# A minibinder for halobacterial ribosomal protein eS6

The target is eS6 from Halobacteria, a protein of the small ribosomal subunit. Its binding site combines an exposed strand edge, a neighbouring nonpolar patch and a loop carrying basic side chains.

Target sequence: MASFTVVVGDPDSGASYQLEAEEQDANRFLGKSIGEEVDGGAVGLDGYTLEITGGSDEAGRPLNETVAGSNLKEVLMSGRQTGYKPKRDGERRRITVRGREIGDTVAQVNAAVVDRGNTSVEELLGLADGDDDADE

Starting binder, 64 residues: RRYRVPPAMRLTEDMTLEEAQEFGREMGLANNAWFRLLMEEGATAEEFLEFLRSQGMHPVPPPR

Predicted complex (target, then binder):
């Protein structure tokens, strides 16, 4: 019974969408790592290709691309692996991270669009015109 | 029980610190340990945007 949130960023528009993957769709992410591609159909984006960029487990421990597997590890922050930029020379923080591989302990996956399909994201999600949202 | 598909949020290069923080919270990052560290250290808007970019959330120029 795997499920998690998938936050998809569209680099062209700056938009981000909080989507869900459940059971069979979530299984398409399992075993993949940061940097690998997933078919966008797993989150309702048929025709799109996504690249896994990050994620976190339920305790908030982020996935780190420098750590293999799906196990926890303490790392010192360097700024090159996390987007964090140290403000002071010698300032280092120990943070517990999870390995880069998506496993059943992950609560959120972050991804970005790398190939676009023929239909816009908004149309695929039912946001254009809003008809499906209104009927509910 | 609908799937939660919130309105799309757009990340822009001119966001203030507070706007970038709110974007991160809306995108599920409030529990993320990197996000919380940046909050505790008093990171700038630029640093929050760099973090968001690392997570696949790319700021764009403000629309005109």
């Amino acid at each position: 019974m795997a499920s998690f949130t998938v936050v998809v960023g569209d680099p062209d528009s700056g938009a981000s969408y909080q989507l869900e993957a459940e059971e069979q769709d979530a299984n398409r992410f399992l075993g993949k790592s940061i940097g690998e591609e997933v078919d966008g159909g797993a989150v309702g984006l048929d025709g799109y290709t996504l690249e896994i960029t990050g994620g976190s487990d339920e305790a908030g421990r982020p996935l780190n691309e420098t750590v293999a597997g799906s196990n926890l590890k303490e790392v010192l922050m360097s700024g090159r692996q996390t987007g964090y930029k140290p403000k002071r020379d010698g300032e280092r923080r120990r943070i517990t991270v999870r390995g880069r591989e998506i496993g059943d302990t992950v609560a959120q996956v972050n991804a970005a669009v790398v190939d676009r399909g023929n239909t816009s994201v908004e149309e695929l999600l039912g946001l254009a015109d809003g008809d499906d949202d209104a009927d509910e | 029980r609908r799937y939660r598909v919130p309105p799309a949020m757009r990340l822009t290069e001119d966001m203030t610190l507070e706007e970038a923080q709110e974007f991160g919270r809306e995108m599920g990052l409030a529990n993320n340990a990197w996000f919380r560290l940046l909050m505790e250290e008093g990171a700038t808007a630029e640093e929050f945007l760099e973090f968001l970019r690392s997570q696949g959330m790319h700021p764009v120029p403000p629309p005109r």

All structures and binding effects here come from computation, not from experiment. Each mutant is built on the reference, the best design so far, and compared with it. Residues belong to the binder unless marked as the target's.

## The strand edge and helix 2

In L11F/N31K/A33F, the original residues all hydrogen-bond to target backbone: L11 at G14, N31 at E58 and A33 at G60. Relative to the reference, the mutant is predicted to interact more weakly. Those bonds survive, K31 adds a salt bridge to target E58, and F33 reaches target I95. However, A8 leaves target Y17, W34 leaves target V97, and Q55 loses its bond to target N110, suggesting that the extra bulk shifts the fit.

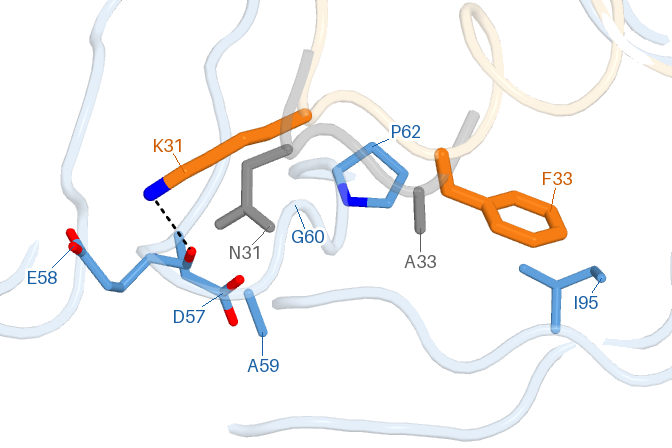
A33F and N31K near target E58, G60 and I95, with old side chains gray, new ones orange and target residues blue. Throughout, dashed lines are the polar contacts of just the one model drawn; the description keeps to bonds found in a majority of the models.

R4N/E47W changes R4, which has no steady target contact, and E47, which forms a salt bridge with target K87. It likely leaves complex formation unaffected. W47 lies against target K85, perhaps offsetting the lost charge pair and W34's lost contact with target I95 and V97.

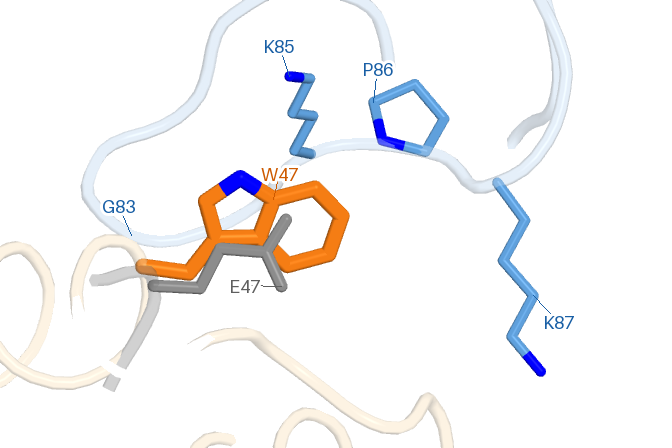
E47W near target K85 and K87.

In E26A/N32Y/V60L, E26 grazes target Q18, N32 skims the target around G55 and P62, and V60 rests on target S13 and G14. The likely effect is that binding gets weaker. Y32 hydrogen-bonds to target Q108 and N110, while L60 keeps valine's partners, so the contacts do not explain the decline.

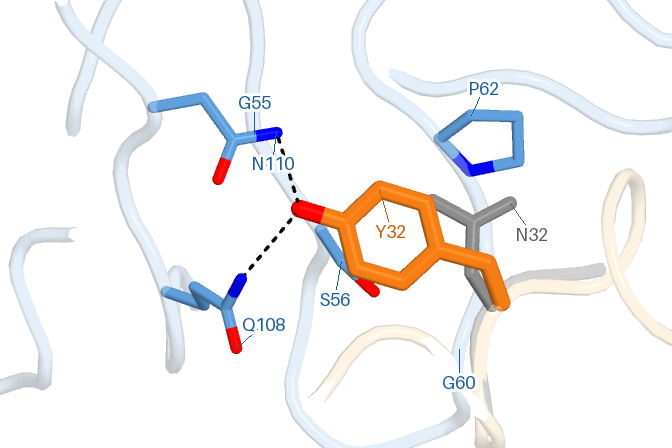
N32Y near target G55, S56, Q108 and N110.

P6N/R10L/W34K replaces P6, which touches target Q18; R10, which bonds to the backbone of target S13; and W34, which covers the target patch of P62, M77, T82, I95 and V97. In the model, it appears to have no effect on binding. N6 loses contact, L10 moves to target A15, and K34 retains target P62 and M77, probably through its aliphatic stem. Tryptophan therefore seems replaceable.

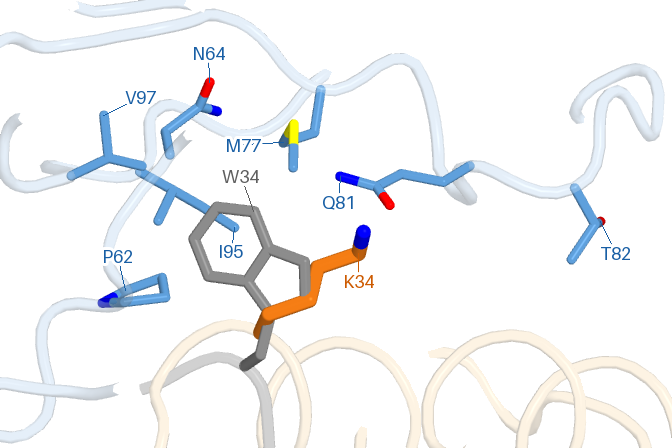
W34K near target P62, M77, I95 and V97.

## The loops and outer contacts

In L29S/M57N/V60N, L29 brushes target Q108 and N110, M57 sits on target V7, and V60 on target S13 and G14. This form is predicted to perform far worse than the reference, and its position on the target cannot be modelled reliably. Making these nonpolar residues polar may undermine the interface, the binder's own fold, or both.

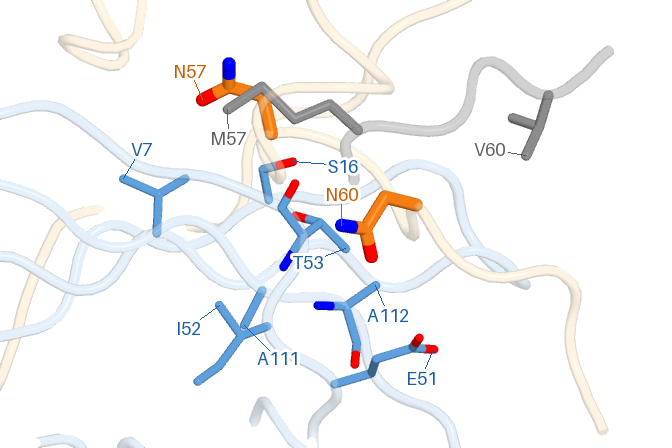
V60N and M57N, laid onto the earlier design's pose, near target V7, S16 and T53.

R2A/F51V/V60L changes V60 together with R2, which is just within reach of target D132 and D133, and F51, which grazes target T82 and G83. At a glance, the prediction is that it hurts binding. L60 again keeps its partners, but N31 loses its bond to target E58 and W34 leaves target I95. V60L recurs in weaker mutants, though it is never tested alone.

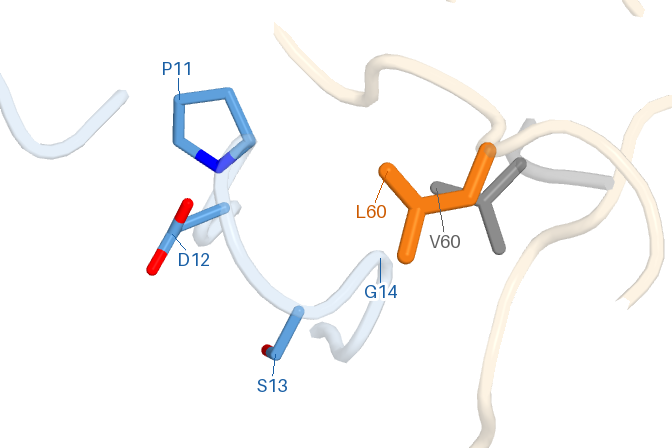
V60L near target S13 and G14.

In V5A/L38F/E41I, V5 nestles against target L19, L125 and L127, and L38 brushes target Y84. E41 pairs with target R93 but lies near the like charge of target E91. The modelled interaction is neither stronger nor weaker than the reference's. A5 gives up most of valine's contact, while F38 and I41 settle on target Y84 and Y3 reaches target L19. Gains and losses plausibly cancel.

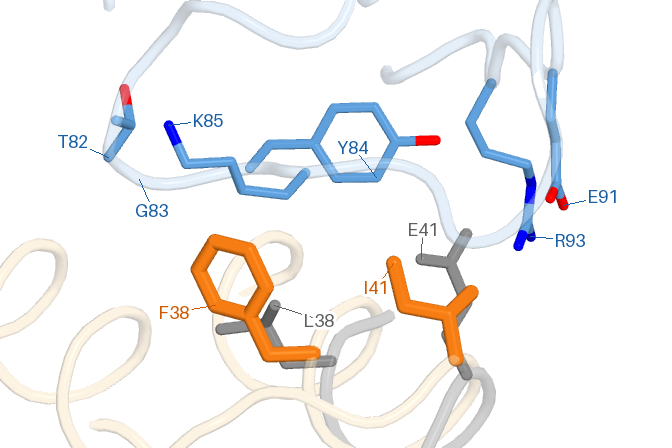
E41I and L38F near target G83, Y84, E91 and R93.

## Helix 1 and its neighbours

R10Y/M27A/L37I alters R10 beside target S13 and G14, L37 against target M77 and R93, and M27, which lies on target V7 and S16 and bonds through its backbone to target Q108. It likely disfavors complex formation. Y10 and I37 still touch the target, but A27 hardly reaches it, and M9 loses its backbone pairing with target S16. Removing methionine's bulk may loosen the adjoining strand.

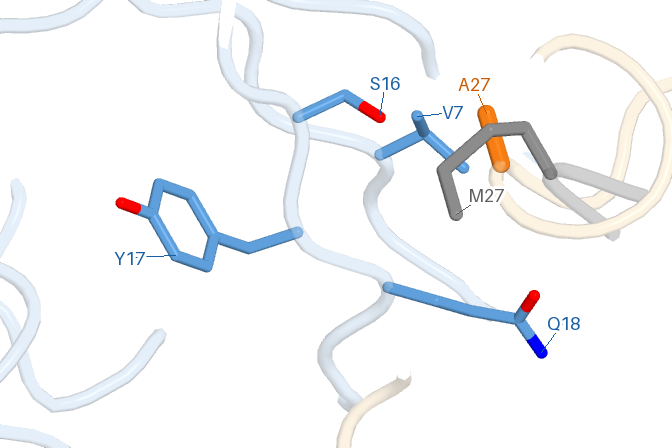
M27A near target V7, S16 and Q18.

F23Y/M27L/F51I changes M27 again, along with F23 on target S16 and F51 at the fringe of target T82 and G83. The expected effect is weaker binding. Y23 gains hydrogen bonds to target G14 and S16, but L27 loses the bond to target Q108 and I51 loses contact. Branched leucine may fit less well than flexible methionine. The starting design remains the reference.

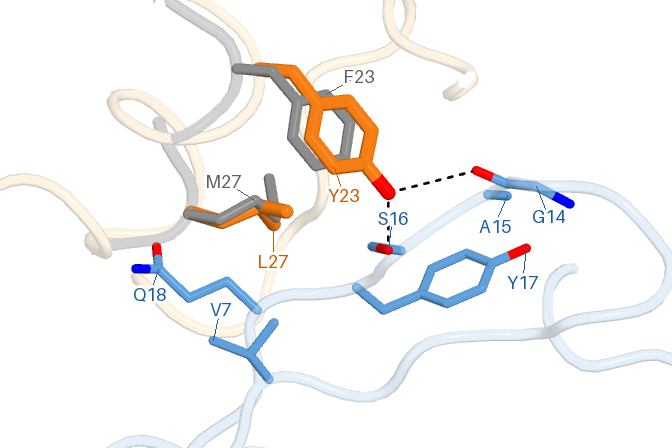
M27L and F23Y near target V7, G14 and S16.

## Helix 2 on the nonpolar patch

W34F/H58Q changes W34 on the target's P62/M77 patch and H58 against target P11. It appears to have no effect on predicted binding. F34 keeps tryptophan's partners except target V97, and Q58 still meets target P11. A smaller ring seems sufficient here.

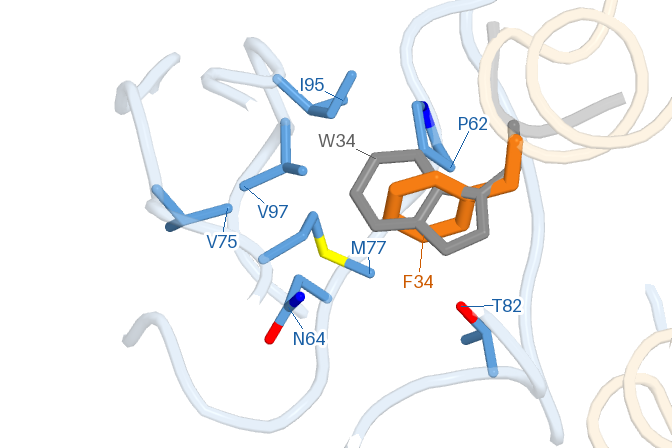
W34F near target P62, M77, T82 and I95.

W34F/E41S combines the same ring change with replacement of the glutamate near target E91 and R93. This form is predicted to perform better than the reference, and takes its place. F34 contacts target P62, M77 and G83, S41 and G42 hydrogen-bond to target K85, and E47 pairs with target R80. Since W34F was neutral alongside H58Q, E41S is the likelier contributor. Serine may relieve repulsion from target E91 while fitting close to the loop backbone.

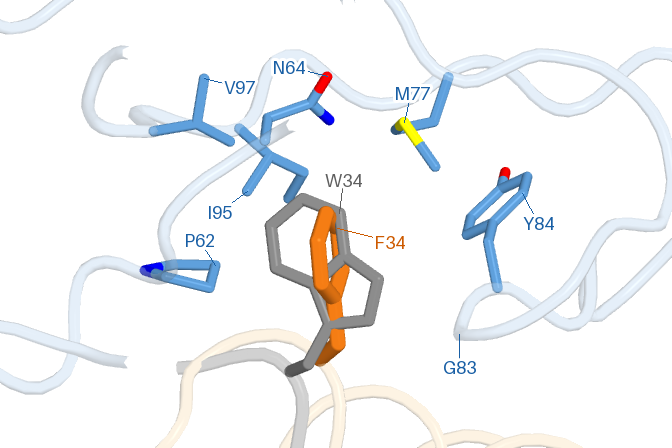
W34F near target P62, M77 and G83.

In R4K/M27I/F34H, R4 grazes target Q18, M27 lies on target V7 and S16, and F34 occupies the patch. On a quick reading of the model, it seems to hurt binding. K4 gains a backbone bond to target Q18, but I27 leaves target S16, and M9 and R10 lose their bonds to the target strand edge. H34 stays on the patch, where its polar ring may be less suitable.

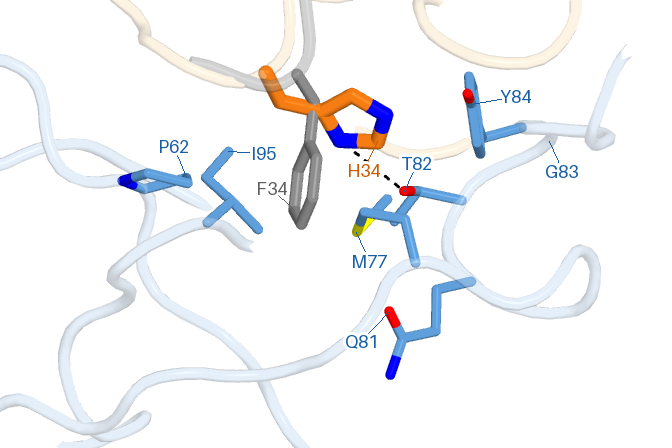
F34H near target P62, M77 and T82.

## The N-terminal strand and helix 2

P6R/P7N/G42Y replaces P6 on target Q18, P7 with no steady contact, and G42, whose backbone bonds to target K85. Relative to the reference, it makes the predicted interaction stronger and is carried forward. R6 and N7 both pair with the backbone of target Q18, and R6 forms a salt bridge with target E20, while Y42 only brushes target K85. Proline lacks a backbone NH, so removing the prolines probably lets the strand pairing extend.

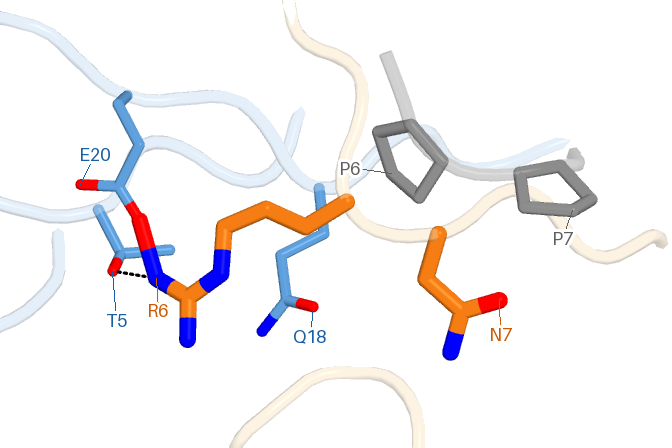
P6R and P7N near target Q18 and E20.

V5A/E40D shortens V5, which sits on target L19, L125 and L127, and E40, which pairs with target R93. It likely disfavors complex formation. D40 pairs with both K87 and R93 of the target, but A5 trades the leucines for target Y17, and R10 and N31 lose hydrogen bonds. The earlier V5A mutant may have escaped a penalty because its other mutations added packing.

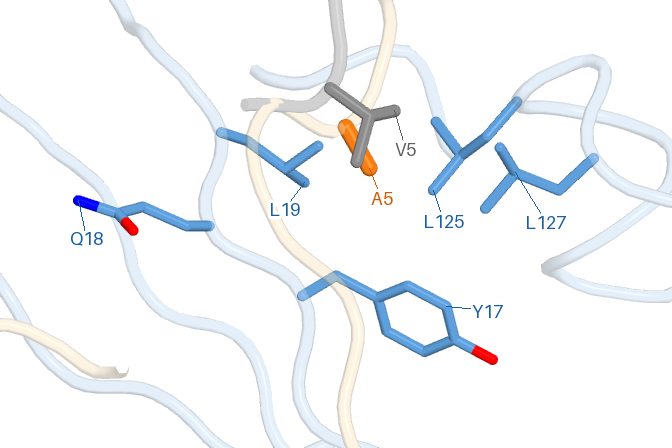
V5A near target Y17, L19, L125 and L127.

In R4M/R6K/F34Y, R4 skims target Q18 to E20, R6 engages target Q18 and E20, and F34 now covers target P62, M77, G83, I95 and V97. The likely effect is that binding gets stronger, and this mutant becomes the reference. M4 and K6 preserve their predecessors' contacts. Y34 keeps the ring packing and adds a hydrogen bond to target N64, while R1 gains a salt bridge with target D25. Either addition could contribute.

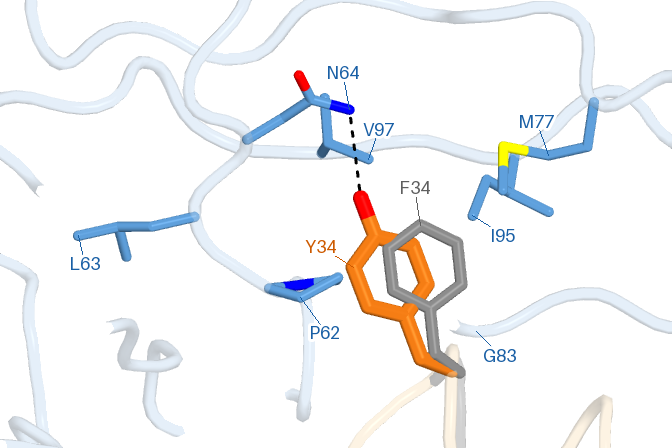
F34Y near target P62, N64, M77 and I95.

M27L/Y34H changes M27 on target V7 and S16, and Y34 on the patch beside target N64. It appears to impair modelled binding severely. L27 keeps methionine's contacts, but H34 touches only target P62 and T82, without the N64 bond. Lost coverage of the patch is a plausible cause, although both histidine mutants also change M27.

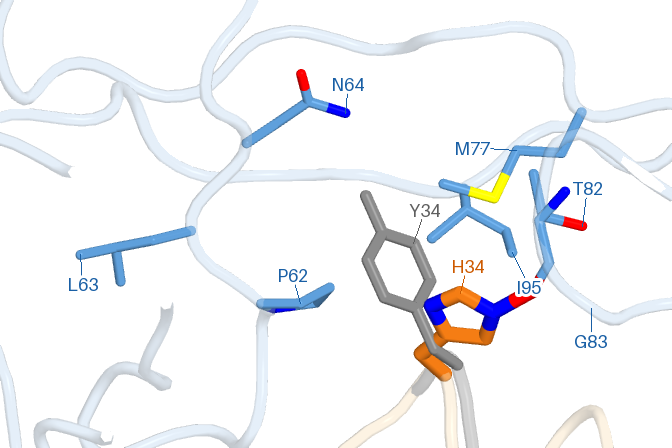
Y34H near target P62, N64, M77 and T82.

## What the target wants

The best design differs from the start by R4M/P6K/P7N/W34Y/E41S/G42Y. It is predicted to bind far better, with a confidently modelled interface.

Final binder: RRYMVKNAMRLTEDMTLEEAQEFGREMGLANNAYFRLLMESYATAEEFLEFLRSQGMHPVPPPR

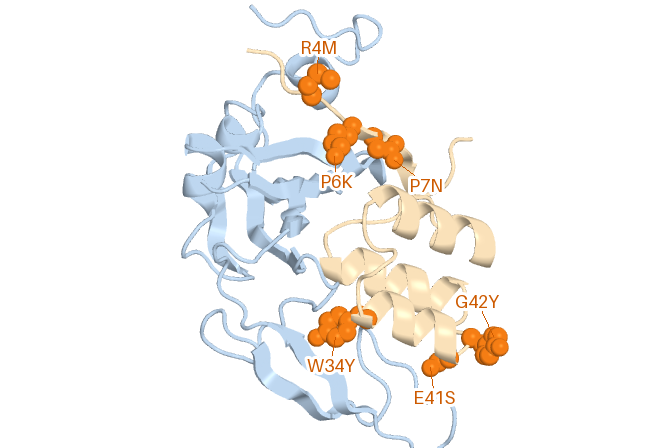
The whole final complex, with the target pale blue, the binder pale orange and side chains that differ from the start as orange spheres.

The predictions favor a binder strand at positions 6 to 11 that pairs with target G14, S16 and Q18. Positions 6 and 7 do better without proline, and a basic side chain at 6 complements target E20. Valine at 5 covers the target's leucines, while R1 and Y3 engage target D25.

On helix 2, the predictions favor tyrosine at 34, which covers the nonpolar patch and reaches target N64. Small, polar serine suits position 41 beside target K85, and acids at 40 and 47 meet target R93, R80 and K85.

Methionine at 27 is best retained, since every mutant replacing it is predicted to be weaker, though always with other mutations present. With the same caveat, the predictions argue against histidine at 34, leucine at 60, and making L29, M57 and V60 polar together. Extra side-chain bonds seem to offer little when the strand pairing or existing packing suffers.